The binder covers a surface of the type III secretion chaperone SycN, from Alcaligenaceae, where a helix lies beside the exposed edge of a β-sheet. Nonpolar side chains line the middle of this patch, and charged ones surround it.

Target sequence: MSSPAAILQQFGEAAGIAGLRFDARGQAVFRTMPGRLLGVEQADREMLVYAALPVRYDSSDWLLRACKRAHHSRLGDWPVQPALREYDGIPHLLALVRLDERDFTETRLRQTLEYLSQWLDALDSEP

Starting minibinder, 63 residues: MSKARFEFGGKKYILEIEKEDDEYYIKIYDDETNELLDSDVVEELFGIVIFNKDGTIKADLFP

A model of the two together, with the target as the first chain:
């Protein structure tokens, strides 16, 4: 049985990210090459897994567009939730899923992050 | 009805979500003027999360 920290480290090694670990608040935020901002957070009995897209203007429009896309989007039985967060003062739209800790494996983490990154790419390419 | 106030990109907003007849009505207002800025309707909504700047959750609507 691997801990969430061990799983995150295993993912990081496979993705070429040395020393990937949760911070003191249980969060890890990182980039894969060529550069989608990604994150994982421990929250009670859940793992929050997300990808982020910077949005400099029209935050309400981006949130509503994300809500419309999310109502048709699932990864297995996990629905995608839109989220809002600032990183270094830059607003970001997040695509977020919640995993039970028991489902938090390296394979599931990789699949989820790839799905969420593609989800945001598709949202960003819409007219 | 769920409601949250938040600041994002330097502007203050009010987000309202109301479920009616298997649809979710989403409205976003300017918190300072109370003017409706945008709205939409979706058939499913699995929640919206708003984070504080420190990465903790500020609002977790329809969790």
């Amino acid at each position: 049985m691997s801990s969430p920290a061990a799983i995150l480290q295993q993912f990081g090694e496979a993705a070429g990210i040395a020393g990937l670990r949760f911070d003191a608040r249980g969060q890890a935020v990182f980039r894969t090459m060529p550069g989608r901002l990604l994150g994982v957070e421990q929250a009670d009995r859940e793992m929050l897994v997300y990808a982020a897209l910077p949005v400099r203007y029209d935050s309400s429009d981006w949130l509503l567009r994300a809500c419309k896309r999310a109502h048709h989007s699932r990864l297995g039985d996990w629905p995608v939730q839109p989220a809002l967060r600032e990183y270094d003062g830059i607003p970001h739209l997040l695509a977020l899923v919640r995993l039970d800790e028991r489902d938090f494996t390296e394979t599931r983490l990789r699949q989820t992050l790839e799905y969420l990154s593609q989800w945001l790419d598709a949202l960003d390419s819409e007219p | 009805m769920s409601k949250a106030r938040f600041e994002f990109g330097g502007k203050k907003y009010i987000l309202e979500i109301e479920k009616e007849d298997d649809e979710y009505y989403i409205k976003i207002y300017d918190d300072e003027t109370n003017e409706l800025l945008d709205s939409d309707v979706v058939e499913e909504l699995f929640g919206i999360v708003i984070f504080n700047k420190d990465g903790t959750i500020k609002a977790d609507l329809f969790p």

The binder's fifth strand pairs with the sheet edge, V49 and F51 making backbone hydrogen bonds along target P82 and L84. Its third and fourth strands cross the target helix at L64, C67 and K68, while its F8 nestles among target V55, L84, P91 and their neighbours. All structures and binding effects here are computed, and only experiments could confirm them. Each design is built on the incumbent, the best so far, and substitutions carry forward only when their design replaces it.

With E44P, L45Y and F46K in the loop before the binder's fifth strand, predicted affinity decreases. Proline gives up the salt bridge to target R74, and position 45 leaves target C67 for R74. Lysine still touches target P79 but loses R74 and the backbone hydrogen bond to Q81; a positive charge may be unwelcome beside arginine.

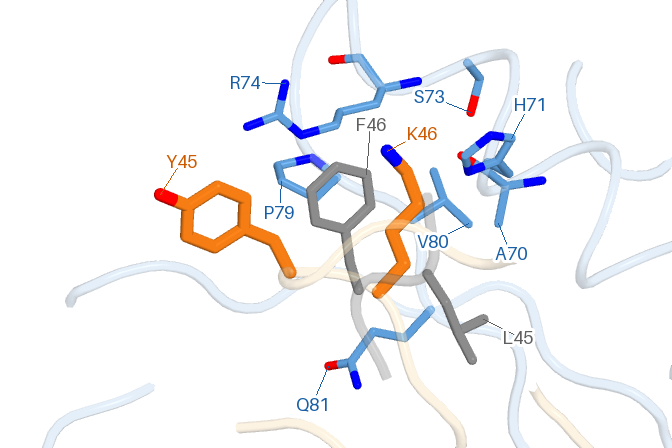
F46K and L45Y near target R74, P79 and Q81, with old side chains gray, new ones orange and target residues blue. Each close-up shows one of several predicted models, with close polar atoms joined by dashes; the description keeps to bonds found in a majority of the models.

The fifth-strand pair I48L and I50V comes out behind in the prediction. Leucine adds target L63 and P82 to its contact with C67, but binder L15 loses L63. Position 50 only grazes target L84 either way, and the contacts offer no clear explanation.

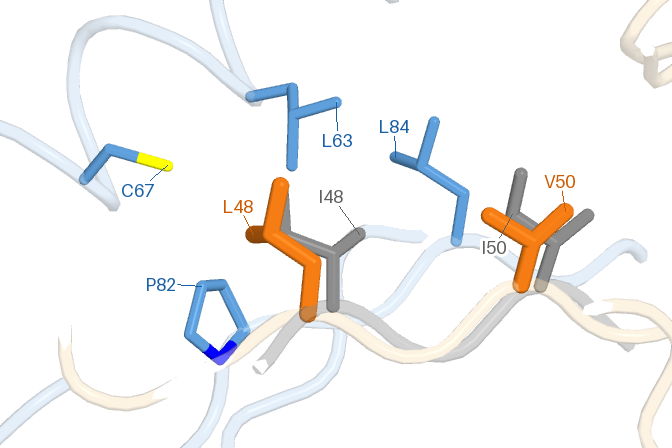
I48L and I50V beside target L63, C67, P82 and L84.

Y13D, D40Q and I57M leave predicted affinity about level. Glutamine on the fourth strand still rests against target L64 and K68 without the salt bridge to K68, suggesting that this charge pair is dispensable. Binder positions 13 and 57 remain peripheral.

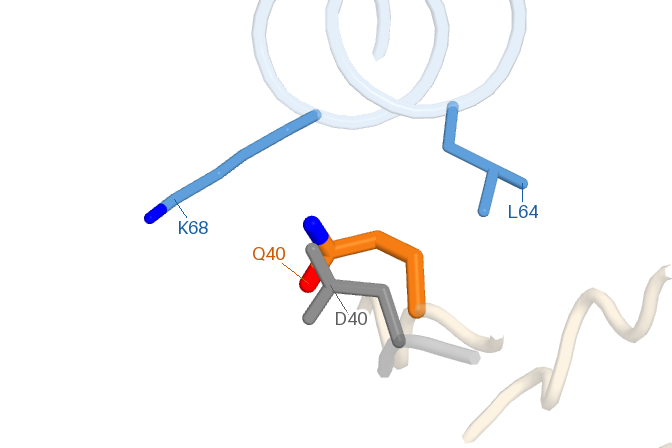
D40Q with target L64 and K68.

With E7L and F46Y, predicted affinity increases, and this design becomes the incumbent. Tyrosine keeps the loop's contacts with target R74, P79 and Q81 and adds a hydrogen bond to R74, which phenylalanine's side chain cannot make. First-strand position 7 hardly reaches target E86 before or after. Tyrosine is thus the likelier contributor, although binder K53 also gains a salt bridge to E86.

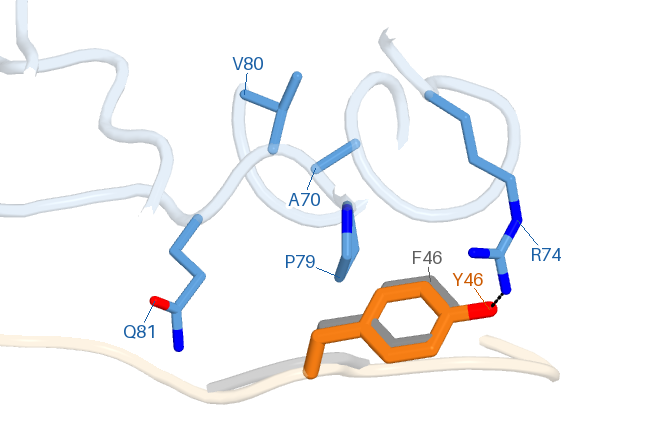
F46Y among target R74, P79 and Q81.

I26V with G55W falls far behind in the prediction. The shorter valine on the third strand keeps target L64 but loses C67. Tryptophan reaches target R85 and Y87, while its loop neighbours K53 and D54 lose their bonds to target E86 and Q27. Thinner helix packing or the loss of a flexible glycine could be responsible.

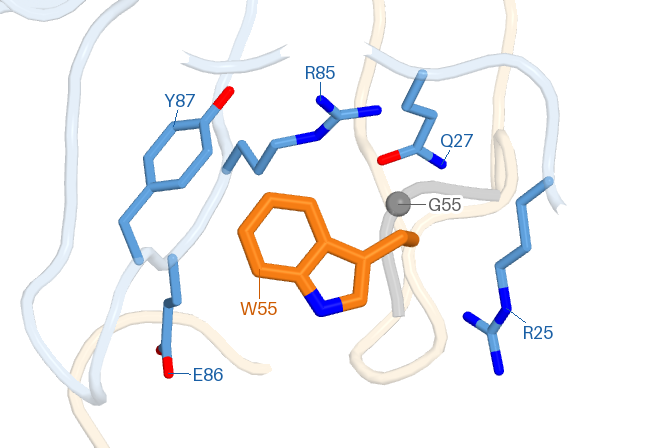
G55W near target Q27, R85, E86 and Y87.

Combining I48L with V49A decreases predicted affinity sharply. Alanine preserves the strand pairing but no longer reaches target A83, and leucine trades target C67 for L63 and P82. Both designs containing I48L have lost ground, perhaps because β-branched isoleucine better supports this strand, though neither isolates it.

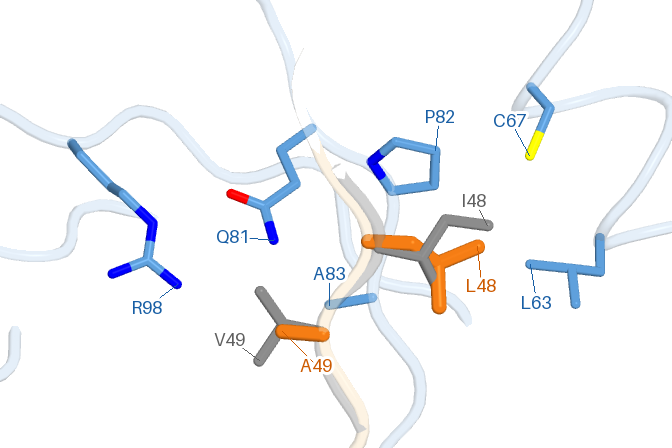
V49A and I48L with target L63, C67, P82 and A83.

The design carrying D38I, D40W and Y46F comes out far behind in the prediction. The new fourth-strand side chains both lie against target L64, while binder I26 and I28 lose it, as though the added bulk displaces the third strand. The salt bridge to target K68 and tyrosine's hydrogen bond to R74 also disappear.

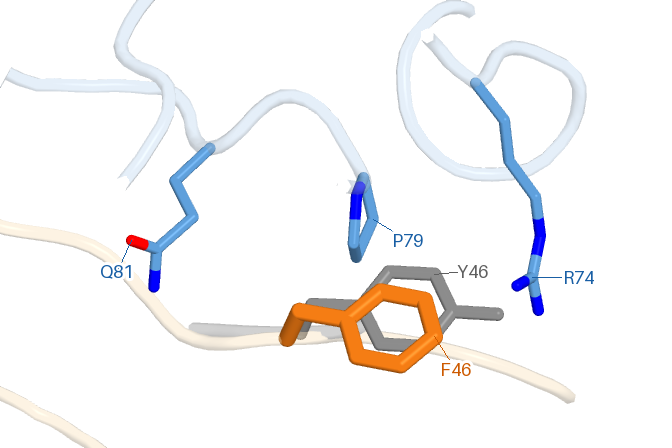
Y46F beside target R74, P79 and Q81.

I28P and F51Q bring a large decrease in predicted affinity. The binder cannot be placed reliably, so only the old contacts offer clues: I28 lies against target S60 and L64, and F51 against A83, R85, L94 and L96. Proline probably disrupts the third strand, and glutamine removes an aromatic ring from a largely nonpolar site.

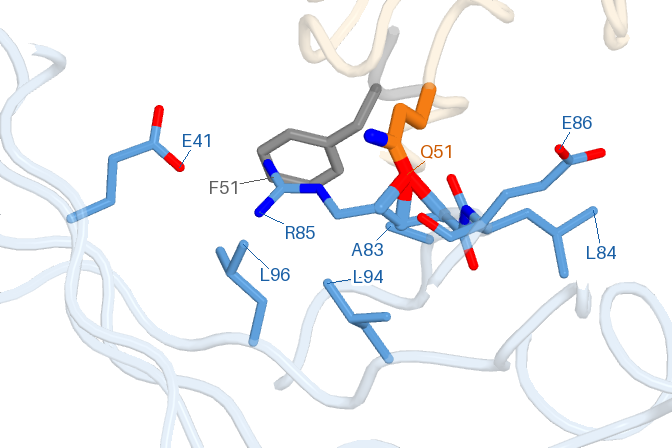
F51Q with target A83, R85, L94 and L96.

Predicted affinity is essentially unchanged by E44N and V49I. Asparagine keeps the loop's backbone hydrogen bond to target H71. Isoleucine maintains the strand pairing and touches target L96 instead of A83, so position 49 appears to have room for a somewhat larger aliphatic group.

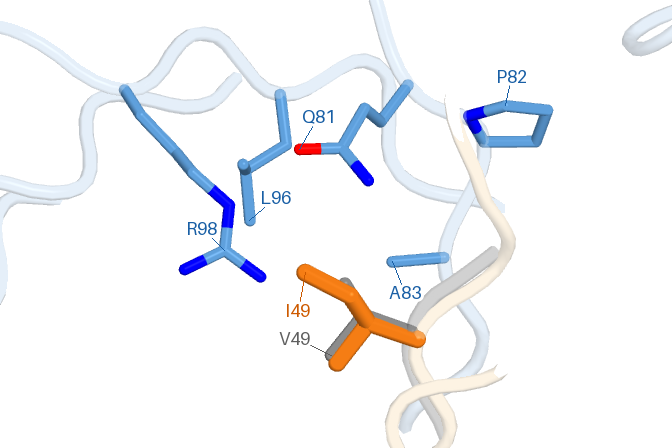
V49I near target P82, A83 and L96.

When Y46N accompanies G47A, predicted affinity decreases steeply. Asparagine hydrogen bonds to the target backbone at A70, S73 and V80 but abandons R74, and the backbone bond to Q81 passes to alanine. The new polar contacts may not repay the lost ring, or the loop may need glycine's flexibility.

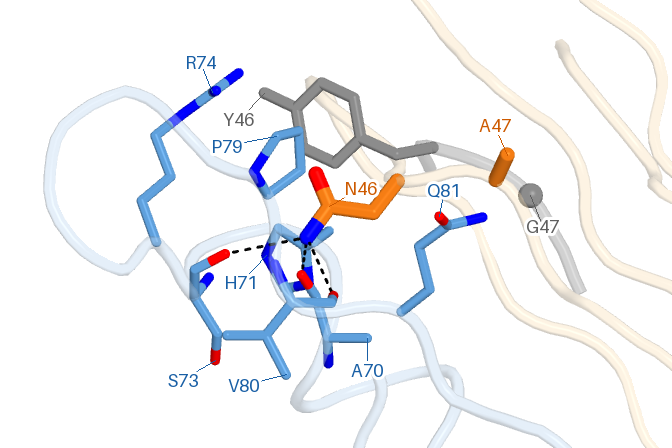
Y46N and G47A among target A70, S73, R74, V80 and Q81.

D40N and D60A put the design far behind in the prediction. Both remove salt bridges, to target K68 and R98 respectively, and alanine on the sixth strand has no lasting contact. Since the D40Q design tolerates losing the first bridge, suspicion falls mainly on the second.

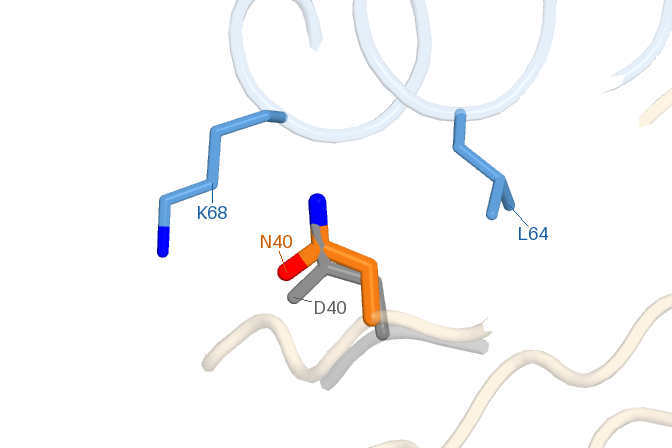
D40N beside target L64 and K68.

Predicted affinity decreases greatly with F6W and F51H. Tryptophan on the first strand meets target L84 as phenylalanine does. Histidine keeps the strand pairing and target R85 but loses A83, L94 and L96. A small polar ring may suit this site poorly, or tryptophan may be too bulky.

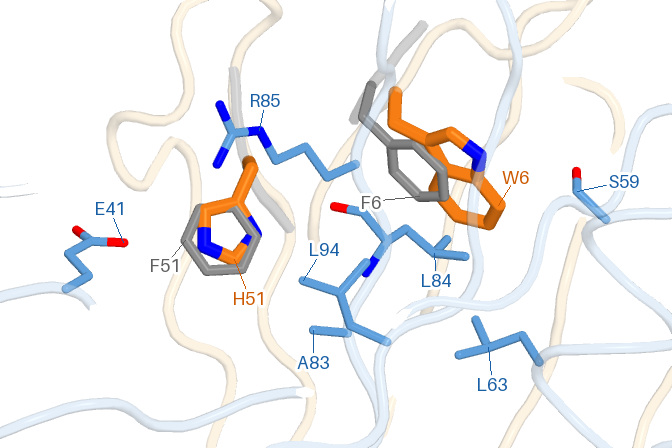
F51H and F6W with target A83, L84, R85 and L94.

D38S with Y46H roughly ties the incumbent in the prediction. Serine replaces a negative charge near target D61 with hydrogen bonds to S60 and D61. Histidine keeps the bonds to target R74 and Q81 and the contact with P79, but no longer packs against R74. Gains and losses may cancel.

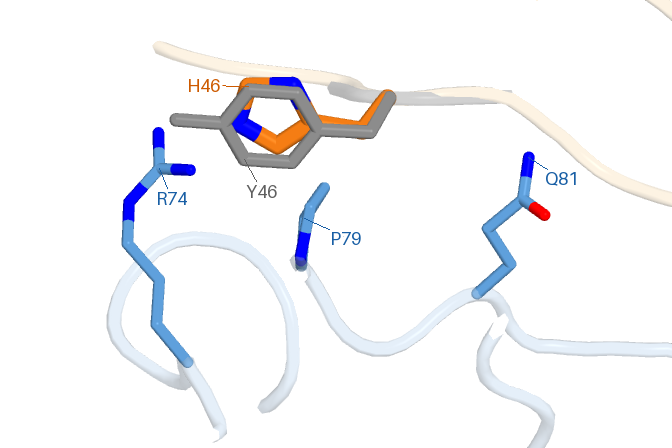
Y46H near target R74, P79 and Q81.

Y46H paired with F51Y comes out ahead in the prediction and becomes the incumbent. Histidine makes the same contacts as in the preceding design. Tyrosine retains the strand pairing and target R85, exchanging contacts with A83, L94 and L96 for a hydrogen bond to target E41. Its hydroxyl plausibly suits that carboxylate, though the substitution is not tested alone, and binder E44 also regains its salt bridge to target R74.

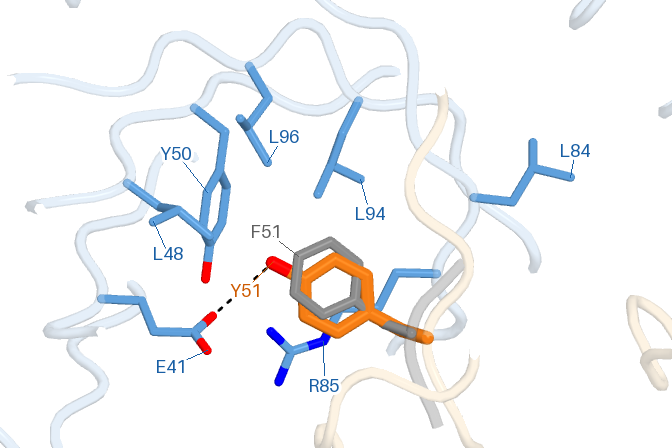
F51Y among target E41, L84, R85, L94 and L96.

D40I and the reversion Y51F make little difference to predicted affinity. Isoleucine lies against target L64 and K68 without a salt bridge. Phenylalanine gives up target E41 and recovers A83, L94 and L96. The two rings may be comparably useful, or isoleucine may offset a loss.

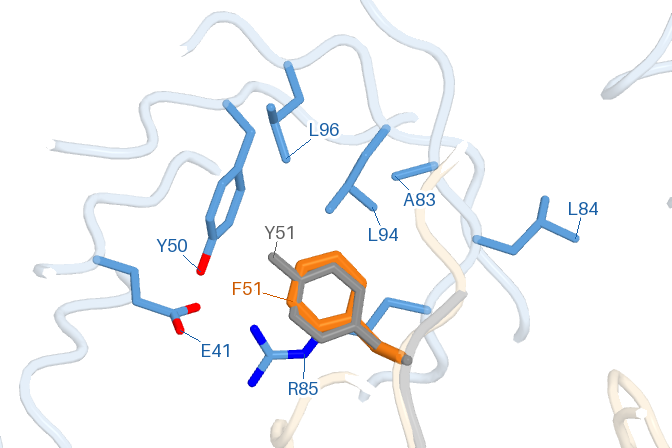
Y51F with target E41, A83, L94 and L96.

L7E, D38A and P63N increase predicted affinity, and all three carry forward. Alanine keeps target L64 while removing the like charge near D61. At the binder's C-terminus, asparagine touches and hydrogen bonds to target R98, where proline has no stable contact. Position 7 stays marginal, and binder H46 loses its bond to target R74. Reduced repulsion and the new terminal bond are both plausible contributors.

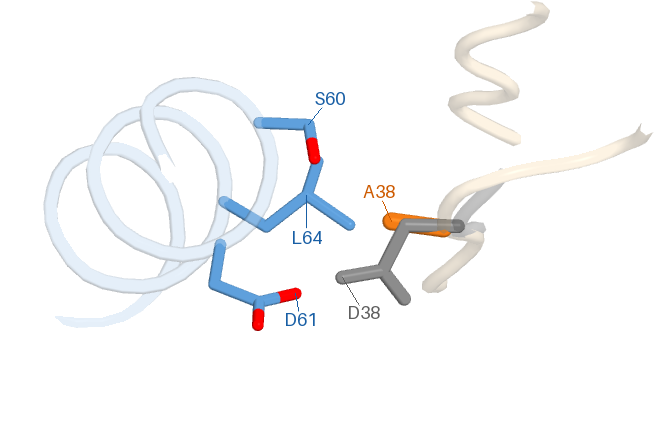
D38A beside target S60, D61 and L64.

With K3I and E44Y, predicted affinity holds about steady. Binder position 3 makes no persistent contact in either form. Tyrosine replaces the salt bridge to target R74 with packing against it and a backbone hydrogen bond to H71, apparently an even exchange.

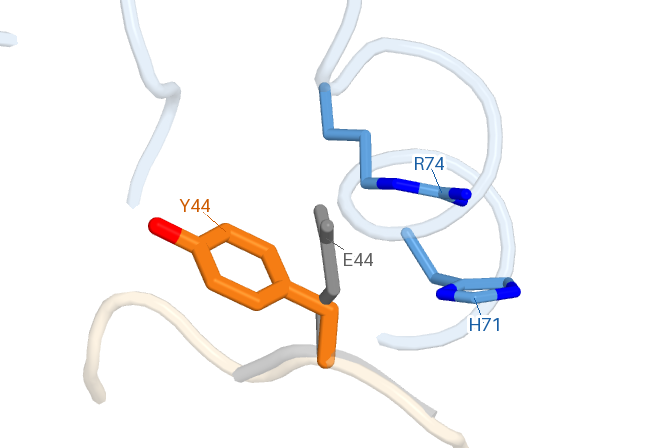
E44Y near target H71 and R74.

F8L, E43S and V49L come out about even in the prediction. Leucine at 8 keeps target L84, R85, E86 and P91 but loses V55, S59 and H92, and serine only brushes target H71. Leucine at 49 adds target A83 and L96, which may compensate.

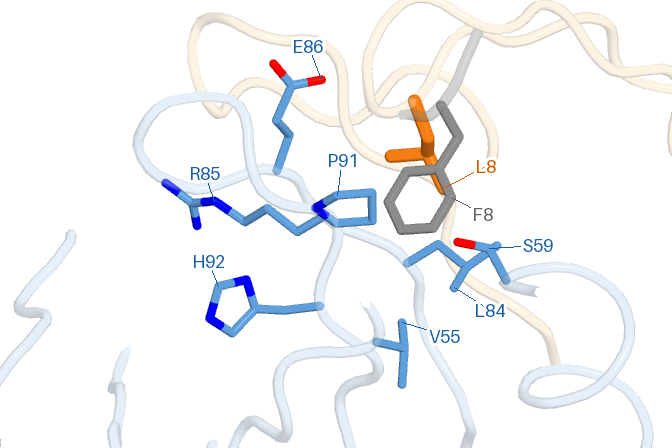
F8L among target V55, L84, E86, P91 and H92.

The best design overall is the incumbent produced by L7E, D38A and P63N. It differs from the start by D38A, F46H, F51Y and P63N, has a confidently modelled interface, and comes out far ahead of the start in the prediction.

Final sequence: MSKARFEFGGKKYILEIEKEDDEYYIKIYDDETNELLASDVVEELHGIVIYNKDGTIKADLFN

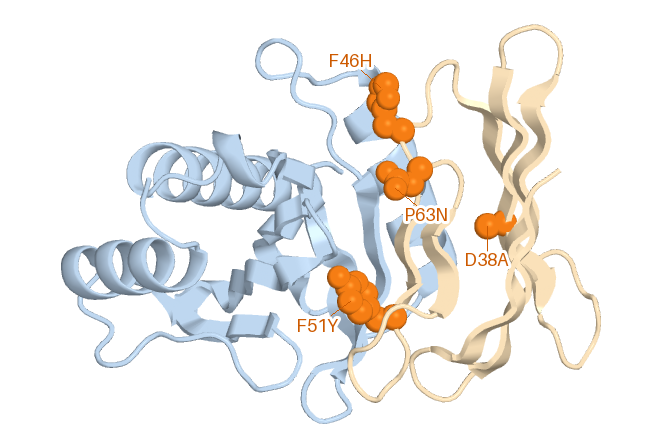
The whole final complex, with the target pale blue, the binder pale orange and side chains that differ from the start as orange spheres.

The predictions favor a binder that pairs a strand with target P82 and L84 and covers the adjacent helix with aliphatic side chains. Because substitutions come in groups, individual preferences are inferences. Isoleucines at binder 26, 28 and 48 suit the helix around target L64 and C67. Binder 49 accepts valine, isoleucine or leucine, and 8 accepts phenylalanine or leucine. Position 51 favors tyrosine, which reaches target E41, or phenylalanine, while 46 favors a ring against target P79, preferably tyrosine or histidine.

At the rim, the predictions favor a small neutral residue at binder 38 near target D61, with aspartate at 60 and asparagine at 63 facing target R98. The salt bridges from binder 40 and 44 appear replaceable. Designs fare poorly when they shrink the side chains at 26 or 49, remove the ring at 46, put glutamine or histidine at 51, replace the loop glycines at 47 or 55, or introduce proline at 28 or tryptophan at 6 or 40.